Reading a Nanobody Interface on MtrA, Round by Round

The surface in play is a shallow, mixed patch on one face of the target, where helices lie beside the edge of a strand. It offers greasy side chains to bury, lysines on one side, glutamates on the other, and exposed backbone that can hydrogen-bond. The target is a Pontibacter protein annotated as the decaheme cytochrome c MtrA, and the chain shown may be only one domain of it. The binder is a nanobody, which reaches the patch mainly with its second and third loops, CDR2 and CDR3. Structures and binding effects alike are computed: they are a prediction model's reasonable guesses, not measurements.

Target sequence: MNQTELTELVLGLKDKGLTVAFAESCTAGMLASEFVKAKGSSDVLKGSLVVYQPSVKQKLLGVKKETLDLYTAESQQVTNEMVMGLKKALDADISIATTGLAGPGASENEEKPVGTMFVSFLYDGKAEEFREVFKGNTESIRKQLVEFIFKKLKGVLEQHYDR
Starting nanobody: QVQLVESGGGSVQAGGSLRLSCAASGSTSSIQTFGWFRQAPGKEREGVAALLREYGITYYADSVKGRFTVSLDNAKNTVYLQMNSLKPEDTALYYCAANTYSSFGLPPPSEYAYWGQGTQVTVSA

Predicted starting complex, target first:
């Protein structure tokens, strides 16, 4: 998504009076940083919480220790709990959470290779989950994840709110 | 531990309605997702509906959308499946399921920790 497309998305969200919040892990603030490059983002982005370590996911977003122990911090189950905690904490119209494996040294395995990302959206009484596997080095994987999230957010605006 | 008991099954003619109930007992405050499954003779168990307890978000299989409604009575710890416009292909053993984490969508049976024993629904032509 180029800068013009991102600006159109953010201005579209602003025109609807919608707010957005993020819960970030492996993107480490990149999601919010890229979002605010768009004109109008100060009226749309309510905030972003970088919950990098598992204990911070518990403390700030109420992720259950049992879920972390059973599924690991890089899982759809944890990401779903993150997005629900984010809604409680910031109460944005659209809450988005993500976890995943941008590089080696975490919970990767044959079913969950490096590049595996989990995304959860919560908006207007709807909840959706997404799982993708991106390829490349760590920086490229994080950029692809950010682009994926912005494209999904555009879909939410156009298919749900513009109707 | 969580125990689930289904009720409300029976026989009905096509076009009719039934309401299934699933009463949960035990550690019910830990339940985050309820699911309804069904299994017809010679077929695999399939997801019918799910309810995410937080926010009351519901999901349905395409084959039942617009005909079935899942709901929860938190005071009674009871989840319901209202089945309208029933068809012979809805004939199956219906199961209630539950889990202690939040699922978005219709997860497969292997992801549910607790199961009822099932209630039979038979729809005659």
């Amino acid at each position: 998504m180029n800068q013009t497309e991102l600006t159109e998305l953010v201005l579209g969200l602003k025109d609807k009076g919608l707010t957005v919040a993020f819960a970030e892990s492996c993107t480490a603030g990149m999601l919010a940083s890229e979002f605010v490059k768009a004109k109008g983002s100060s009226d749309v982005l309510k905030g972003s919480l970088v919950v990098y370590q598992p204990s911070v996911k518990q403390k700030l977003l109420g992720v259950k220790k049992e879920t972390l122990d059973l599924y690991t911090a890089e899982s759809q189950q944890v990401t779903n709990e993150m997005v629900m905690g984010l809604k409680k904490a910031l109460d944005a119209d659209i809450s988005i959470a993500t976890t995943g494996l941008a590089g080696p040294g975490a919970s990767e395995n044959e079913e969950k290779p490096v590049g595996t990302m989990f995304v959860s959206f919560l908006y207007d009484g709807k909840a959706e989950e997404f799982r993708e596997v991106f390829k490349g080095n760590t920086e490229s994987i994080r950029k692809q994840l950010v682009e994926f999230i912005f494209k999904k957010l555009k879909g939410v605006l156009e298919q749900h709110y513009d109707r | 531990q969580v125990q689930l008991v289904e009720s409300g099954g029976g026989s009905v003619q096509a076009g009719g309605s039934l309401r299934l109930s699933c009463a949960a007992s035990g550690s019910t405050s830990s339940i985050q997702t309820f699911g309804w499954f069904r299994q017809a003779p010679g077929k695999e168990r399939e997801g019918v509906a799910a309810l995410l307890r937080e926010y009351g978000i519901t999901y349905y299989a395409d084959s039942v959308k617009g005909r079935f409604t899942v709901s929860l009575d938190n005071a009674k710890n009871t989840v319901y499946l209202q089945m309208n416009s029933l068809k012979p292909e809805d004939t199956a053993l219906y199961y209630c399921a539950a889990n202690t984490y939040s699922s978005f969508g219709l997860p497969p049976p292997s992801e549910y920790a607790y199961w009822g024993q099932g209630t039979q629904v038979t729809v005659s032509a």

Residues are numbered sequentially along each chain. On the target, the helices contribute Y71, Q77, N80, V83, M84, K87 and K88; the strands contribute S120 to L122 and K126 to E129; K64 and G125 sit in loops. Each round tests one or two substitutions on the parent, the best design so far. The starting nanobody is the first parent.

Problem: Two loop residues change, Y59 in CDR2 and T100 in CDR3. In the parent, the side chain of Y59 hydrogen-bonds to the backbone of the target's A127, while T100 uses its own backbone to hydrogen-bond to K64. Is the Y59->H/T100->V variant predicted to strengthen or weaken binding to the target?

Solution: Predicted to weaken it, by a large margin, so the parent stays. H59 still lies against A127 but no longer hydrogen-bonds to it. V100 keeps its backbone bond to K64, and I57 gains contact with L122. The lost tyrosine bond is a plausible cause, though the two substitutions are not separated.

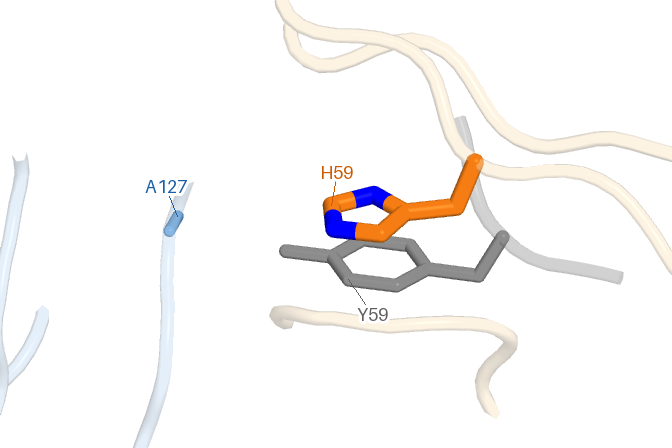
Close-up of Y59->H with the old side chain in gray, the new one in orange and the target's A127 in blue. Dashes in these pictures mark polar contacts in a single prediction; only those that persist from model to model count as bonds in the text.

Problem: Y55 in CDR2 lies against M84, K87 and L122 of the target. Its neighbor G56 has no lasting contact with the target. Give a verdict on Y55->F/G56->L: tighter, looser, or same binding?

Solution: Tighter, in the model's estimate, and both substitutions carry forward into a new parent. F55 keeps all three contacts and adds K88, while L56 still makes no lasting contact. Phenylalanine lacks tyrosine's polar hydroxyl, which may suit the greasy surroundings of M84 and L122, but L56 could also contribute.

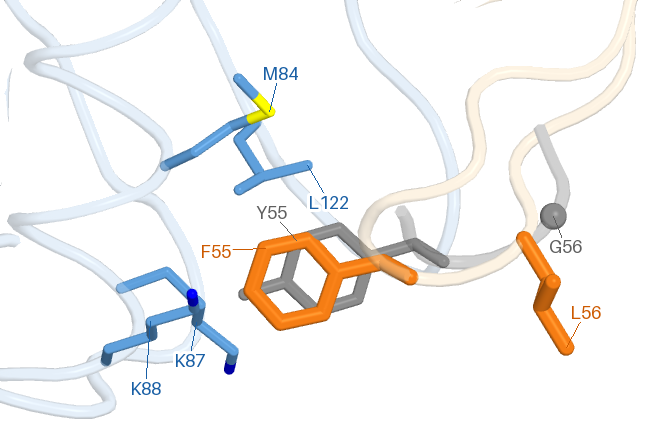
Close-up of Y55->F and G56->L with the target's M84, K87, K88 and L122.

Problem: E54 in CDR2 rests on M84 and K88 and forms a salt bridge with K88. Y101 in CDR3 lies against Y71 and Q77. Is E54->S/Y101->L likely to strengthen binding?

Solution: No, it probably weakens it, and severely; the parent is kept. The predicted pose itself shifts. S54 touches only M84, and L101 has no stable partner on the target. Serine has no charge to pair with the lysine, and leucine has no aromatic ring, so either loss could matter.

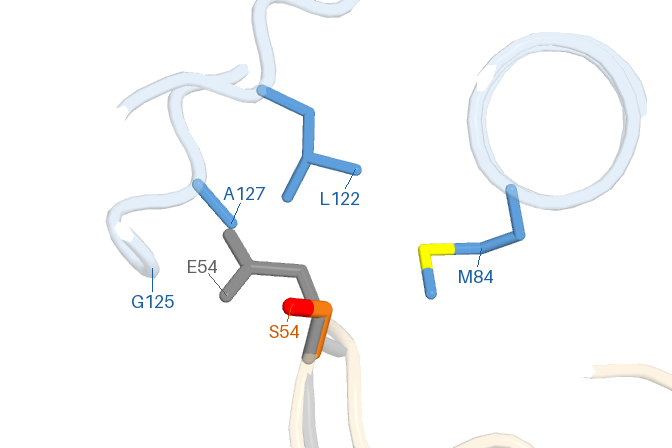
Close-up of E54->S, the old binder laid onto the new pose, with the target's M84, L122, G125 and A127.

Problem: S102 in CDR3 hydrogen-bonds through its backbone to N80 and sits against M84. Tell me whether S102->T affects how the binder binds the target.

Solution: It seems to: predicted binding weakens, clearly though not drastically, and the parent stands. T102 merely grazes N80; the hydrogen bond and the M84 contact are both gone. The likely reason is size, since threonine is bulkier than serine and may push the loop away from the helix.

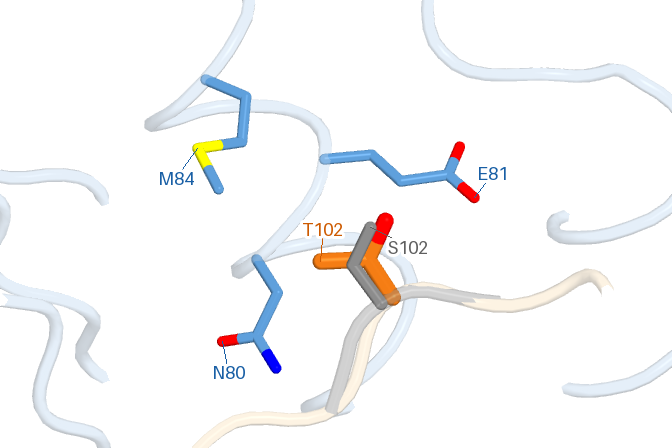
Close-up of S102->T with the target's N80, E81 and M84.

Problem: Two phenylalanines change. F55 lies against M84, K87, K88 and L122. F104, in CDR3, covers N80, V83, M84, A127, E128 and E129, and its backbone hydrogen-bonds to E129. If you tried F55->Q/F104->L in the binder, what outcome for binding would you anticipate?

Solution: A decline, and a steep one by prediction; neither substitution is kept. The model gives no trustworthy placement for this variant, so its new contacts cannot be read. Two aromatic rings disappear at once, and glutamine is polar where the parent is greasy, but the pair does not show which loss weighs more.

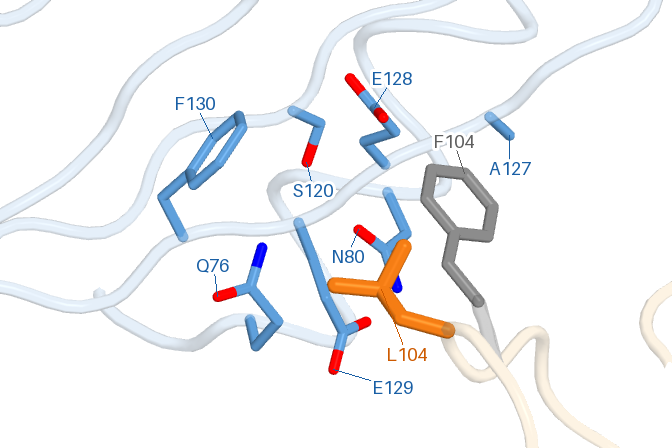
Close-up of F104->L, the variant laid onto the earlier design's pose, with the target's Q76, N80, S120, A127, E128, E129 and F130.

Problem: I57 in CDR2 lies against G125 and K126, and Y101 in CDR3 against Y71 and Q77. Is the I57->V/Y101->K variant predicted to strengthen or weaken binding to the target?

Solution: Predicted to weaken it, again by a wide margin, leaving the parent unchanged. No reliable docking emerges, so contacts at V57 and K101 remain unknown. Valine is only slightly smaller than isoleucine, whereas lysine swaps an aromatic ring for a charged chain. The second looks like the harsher change, but this round cannot prove it.

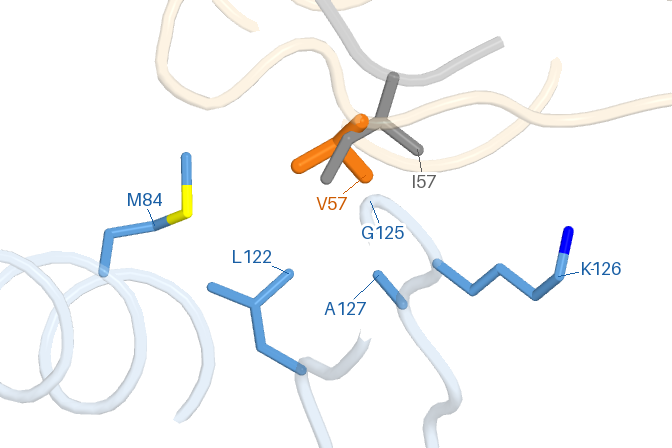
Close-up of I57->V with the target's M84, L122, G125, K126 and A127.

Problem: S103 in CDR3 only brushes N80. Beside it, F104 makes its broad contact from N80 across to E129, plus the backbone hydrogen bond to E129. Give a verdict on S103->G/F104->T: tighter, looser, or same binding?

Solution: Looser, and greatly so in the prediction; the parent is retained. The variant has no dependable pose to inspect. Threonine is small and partly polar, so it cannot replace the area a phenylalanine buries, while glycine may make the loop more flexible. Either could contribute.

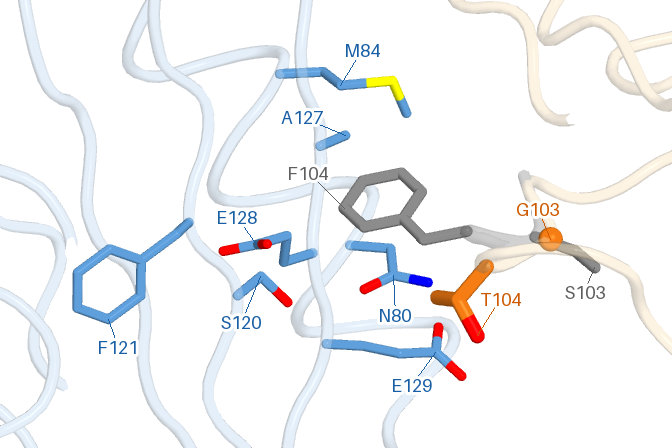
Close-up of S103->G and F104->T, the variant laid onto the earlier design's pose, with the target's N80, M84, S120, F121, A127, E128 and E129.

Problem: Q32 in CDR1 makes slight contact with K64. S102 in CDR3 has its backbone hydrogen bond to N80 and its contact with M84. Is Q32->L/S102->A likely to strengthen binding?

Solution: No, probably neutral, and the parent remains as it was. L32 lightly touches K64 and E81, and A102 keeps both of S102's contacts. That makes sense: the bond to N80 comes from the backbone, so the serine hydroxyl is not needed for it.

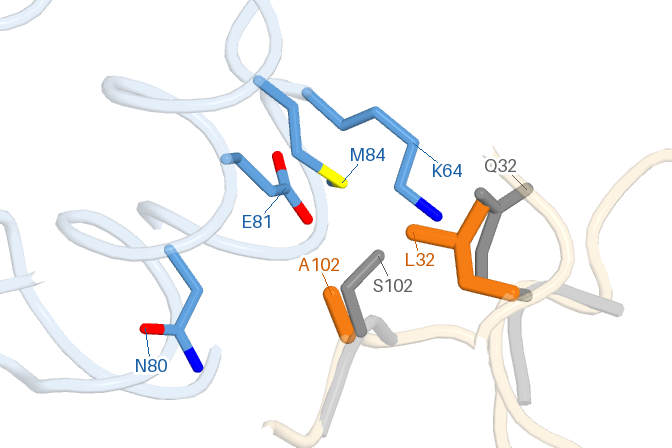
Close-up of Q32->L and S102->A with the target's K64, N80, E81 and M84.

Problem: Two CDR2 residues change together: F55, lying against M84, K87, K88 and L122, and I57, lying against G125 and K126. Tell me whether F55->Q/I57->K affects how the binder binds the target.

Solution: It seems to: predicted binding weakens sharply, and the parent is not replaced. The model cannot place the variant with confidence. Both substitutions trade greasy side chains for polar or charged ones, and a lysine at 57 would probably be unwelcome near the target's own K126.

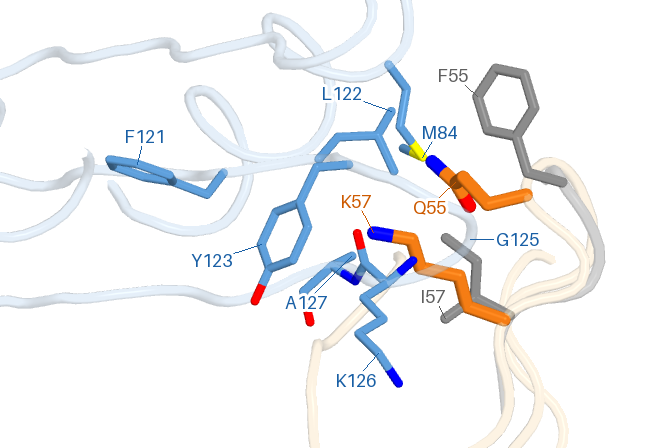
Close-up of F55->Q and I57->K, the variant laid onto the earlier design's pose, with the target's M84, F121, L122, Y123, G125, K126 and A127.

Problem: E54 pairs its charge with K88 and also rests on M84, while S103 just grazes N80. If you tried E54->D/S103->D in the binder, what outcome for binding would you anticipate?

Solution: A decline, predicted to be large, so the parent holds. D54 keeps the salt bridge but loses M84, as expected of a shorter side chain. D103 comes lightly near Q77, N80 and E129, the last of which shares its negative charge. Nearby, Y101 loses Q77 and S102 loses M84. The two aspartates cannot be judged apart.

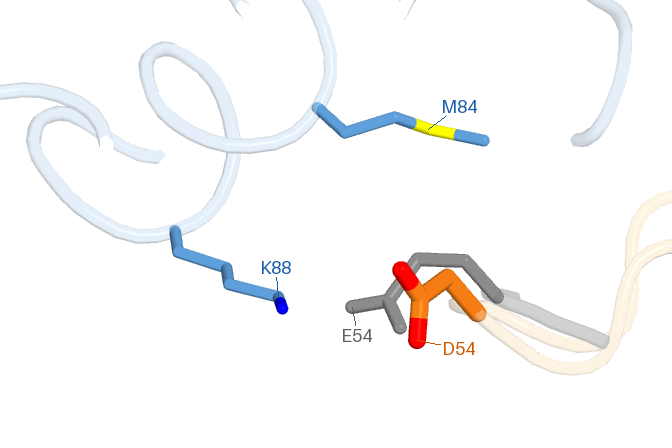
Close-up of E54->D with the target's M84 and K88.

Problem: Q32 in CDR1 and S103 in CDR3 are both marginal, the first brushing K64 and the second N80. Is the Q32->A/S103->P variant predicted to strengthen or weaken binding to the target?

Solution: Predicted to strengthen it, and the design with A32 and P103 becomes the parent. The contacts hardly explain this: A32 still only grazes K64, and P103 adds just a light touch on E129. Proline is rigid, so it may steady the loop, but the gain belongs to the pair.

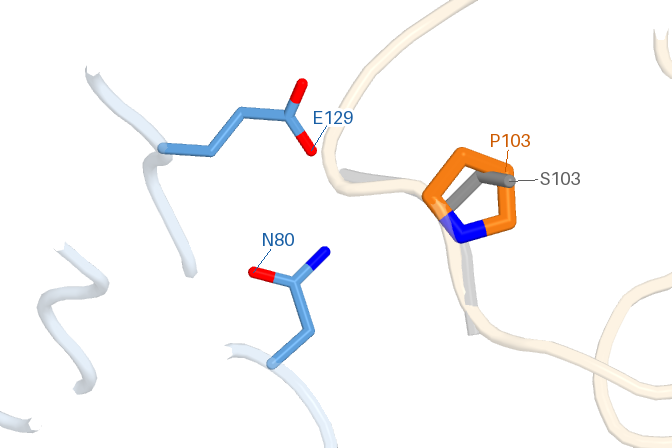
Close-up of S103->P with the target's N80 and E129.

Problem: F55 lies against M84, K87, K88 and L122; Y101 lies against Y71 and Q77. Give a verdict on F55->Y/Y101->Q: tighter, looser, or same binding?

Solution: Looser, by a large predicted margin, and the parent stays in place. No pose is reliable enough to read. Tyrosine at 55 is what the starting nanobody carried, so losing the aromatic ring at 101 is the likelier problem, though that remains an inference.

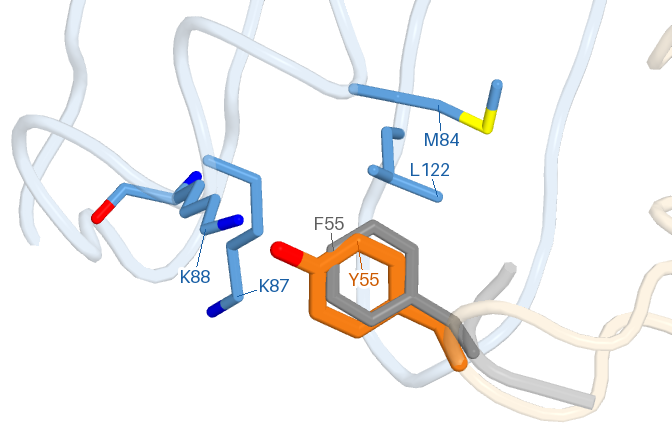
Close-up of F55->Y with the target's M84, K87, K88 and L122.

Problem: A113, near the end of CDR3, has no lasting contact with the target. Is A113->Q likely to strengthen binding?

Solution: No, probably neutral, and the substitution is not carried forward. Q113 finds no stable partner either. A longer polar side chain seems to change little at a position outside the contact area.

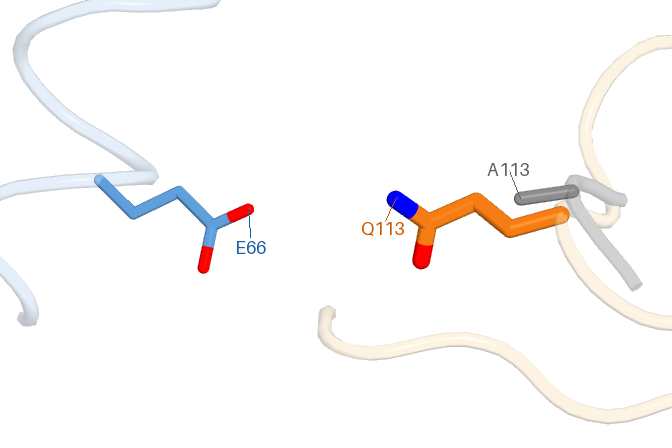
Close-up of A113->Q with the target's E66.

Problem: Y101 lies against Y71 and Q77, and F104 spreads over N80, V83, M84, A127, E128 and E129 while its backbone bonds to E129. Tell me whether Y101->G/F104->L affects how the binder binds the target.

Solution: It seems to: binding is predicted to weaken heavily, and the parent survives. The variant's docking is too uncertain to describe. Glycine has no side chain to offer Y71 and Q77, and leucine is greasy but not aromatic. The round does not divide the blame.

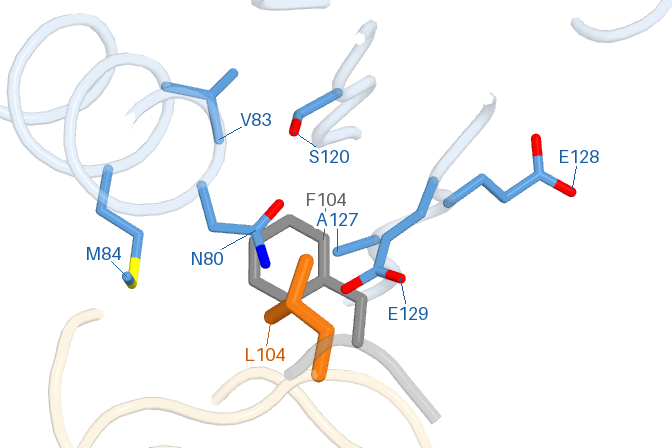
Close-up of F104->L with the target's N80, V83, M84, S120, A127, E128 and E129.

Problem: The same two positions change more gently, each staying aromatic: one hydroxyl is removed at 101 and one is added at 104. If you tried Y101->F/F104->Y in the binder, what outcome for binding would you anticipate?

Solution: A decline, and a large one in the prediction, so the parent is unchanged. F101 keeps Y71 and Q77. Y104 gains a hydrogen bond to S120 but loses V83 and the backbone bond to E129, and I57 loses A127. The added polar group at 104 may disturb a close greasy fit, though F101 is not cleared.

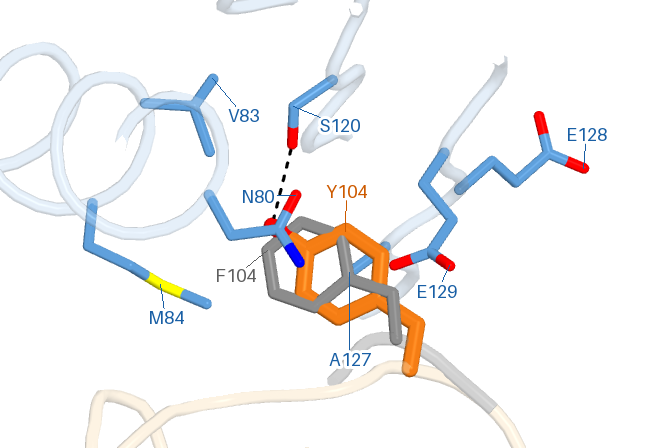
Close-up of F104->Y with the target's N80, V83, M84, S120, A127, E128 and E129.

Problem: I57 in CDR2, now changed alone, lies against G125, K126 and A127. Is the I57->T variant predicted to strengthen or weaken binding to the target?

Solution: Predicted to weaken it, by a large margin, and the parent keeps its isoleucine. T57 touches only K126; G125 and A127 are lost. Threonine is smaller and more polar, so it probably covers this stretch poorly.

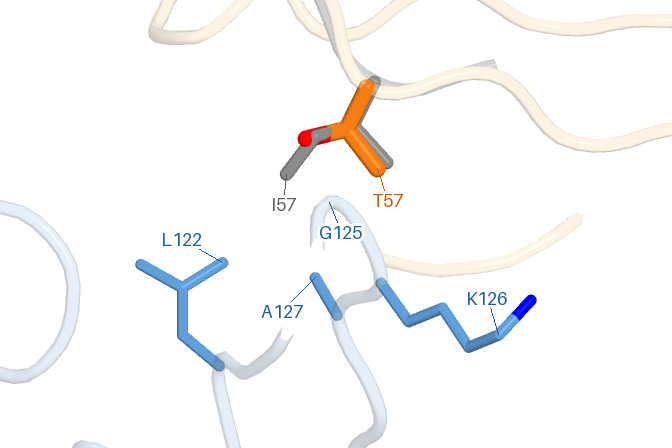
Close-up of I57->T with the target's L122, G125, K126 and A127.

Problem: G105 in CDR3 follows F104 and has no lasting contact with the target, although E129 is close by. Give a verdict on G105->R: tighter, looser, or same binding?

Solution: Tighter, according to the prediction, and R105 joins the parent. The arginine lies against E129 and forms a salt bridge with it. Opposite charges offer a simple reason, and no other substitution shares the credit.

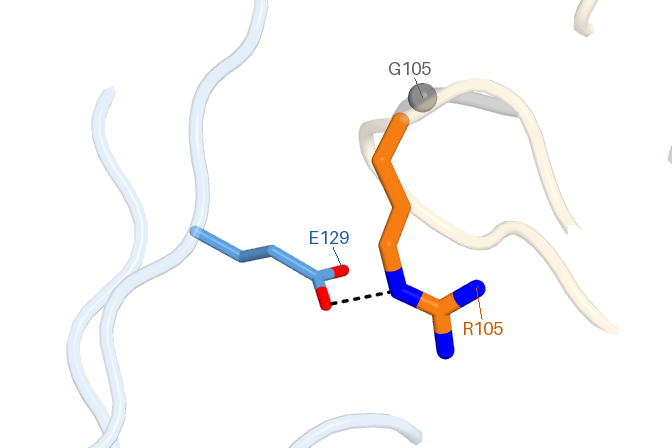
Close-up of G105->R with the target's E129.

This last parent is the best design overall, predicted to bind far better than the starting nanobody. It carries Q32->A, Y55->F, G56->L, S103->P and G105->R.

Final nanobody: QVQLVESGGGSVQAGGSLRLSCAASGSTSSIATFGWFRQAPGKEREGVAALLREFLITYYADSVKGRFTVSLDNAKNTVYLQMNSLKPEDTALYYCAANTYSPFRLPPPSEYAYWGQGTQVTVSA

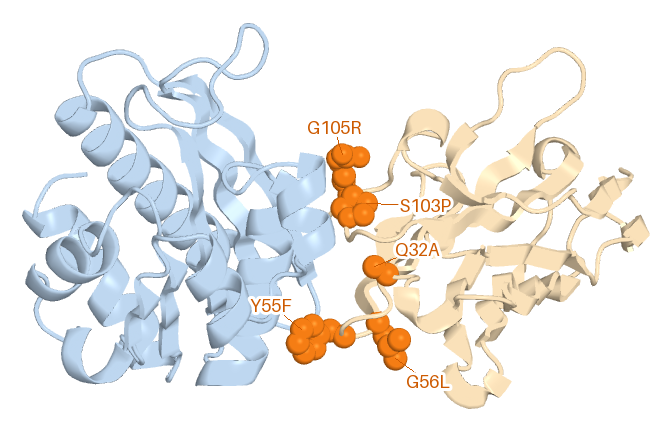
The whole final complex, with the target in pale blue, the binder in pale orange and the side chains that differ from the start as orange spheres.

What does this target want from a binder? The predictions favor a greasy, aromatic core framed by matched charges. At 104, keep phenylalanine: leucine, threonine and tyrosine all come out far worse, though always with a partner substitution. At 101, keep tyrosine; every replacement sits in a losing pair, but phenylalanine holds the same contacts and may not be at fault. At 55, an aromatic residue looks right, with phenylalanine favored and glutamine best avoided. At 57, keep isoleucine, since threonine alone costs a great deal.

For charge, the predictions favor glutamate at 54, facing K88, and arginine at 105, facing E129. Aspartate at 54 keeps the salt bridge yet appears in a losing pair. At 102, stay small: alanine seems tolerated, threonine does not. Proline at 103 is promising but untested alone. Tyrosine at 59 is worth keeping for its bond to A127, with the same caution. The backbone bond from 100 to K64 survives a change of side chain. Positions 32 and 113 appear forgiving.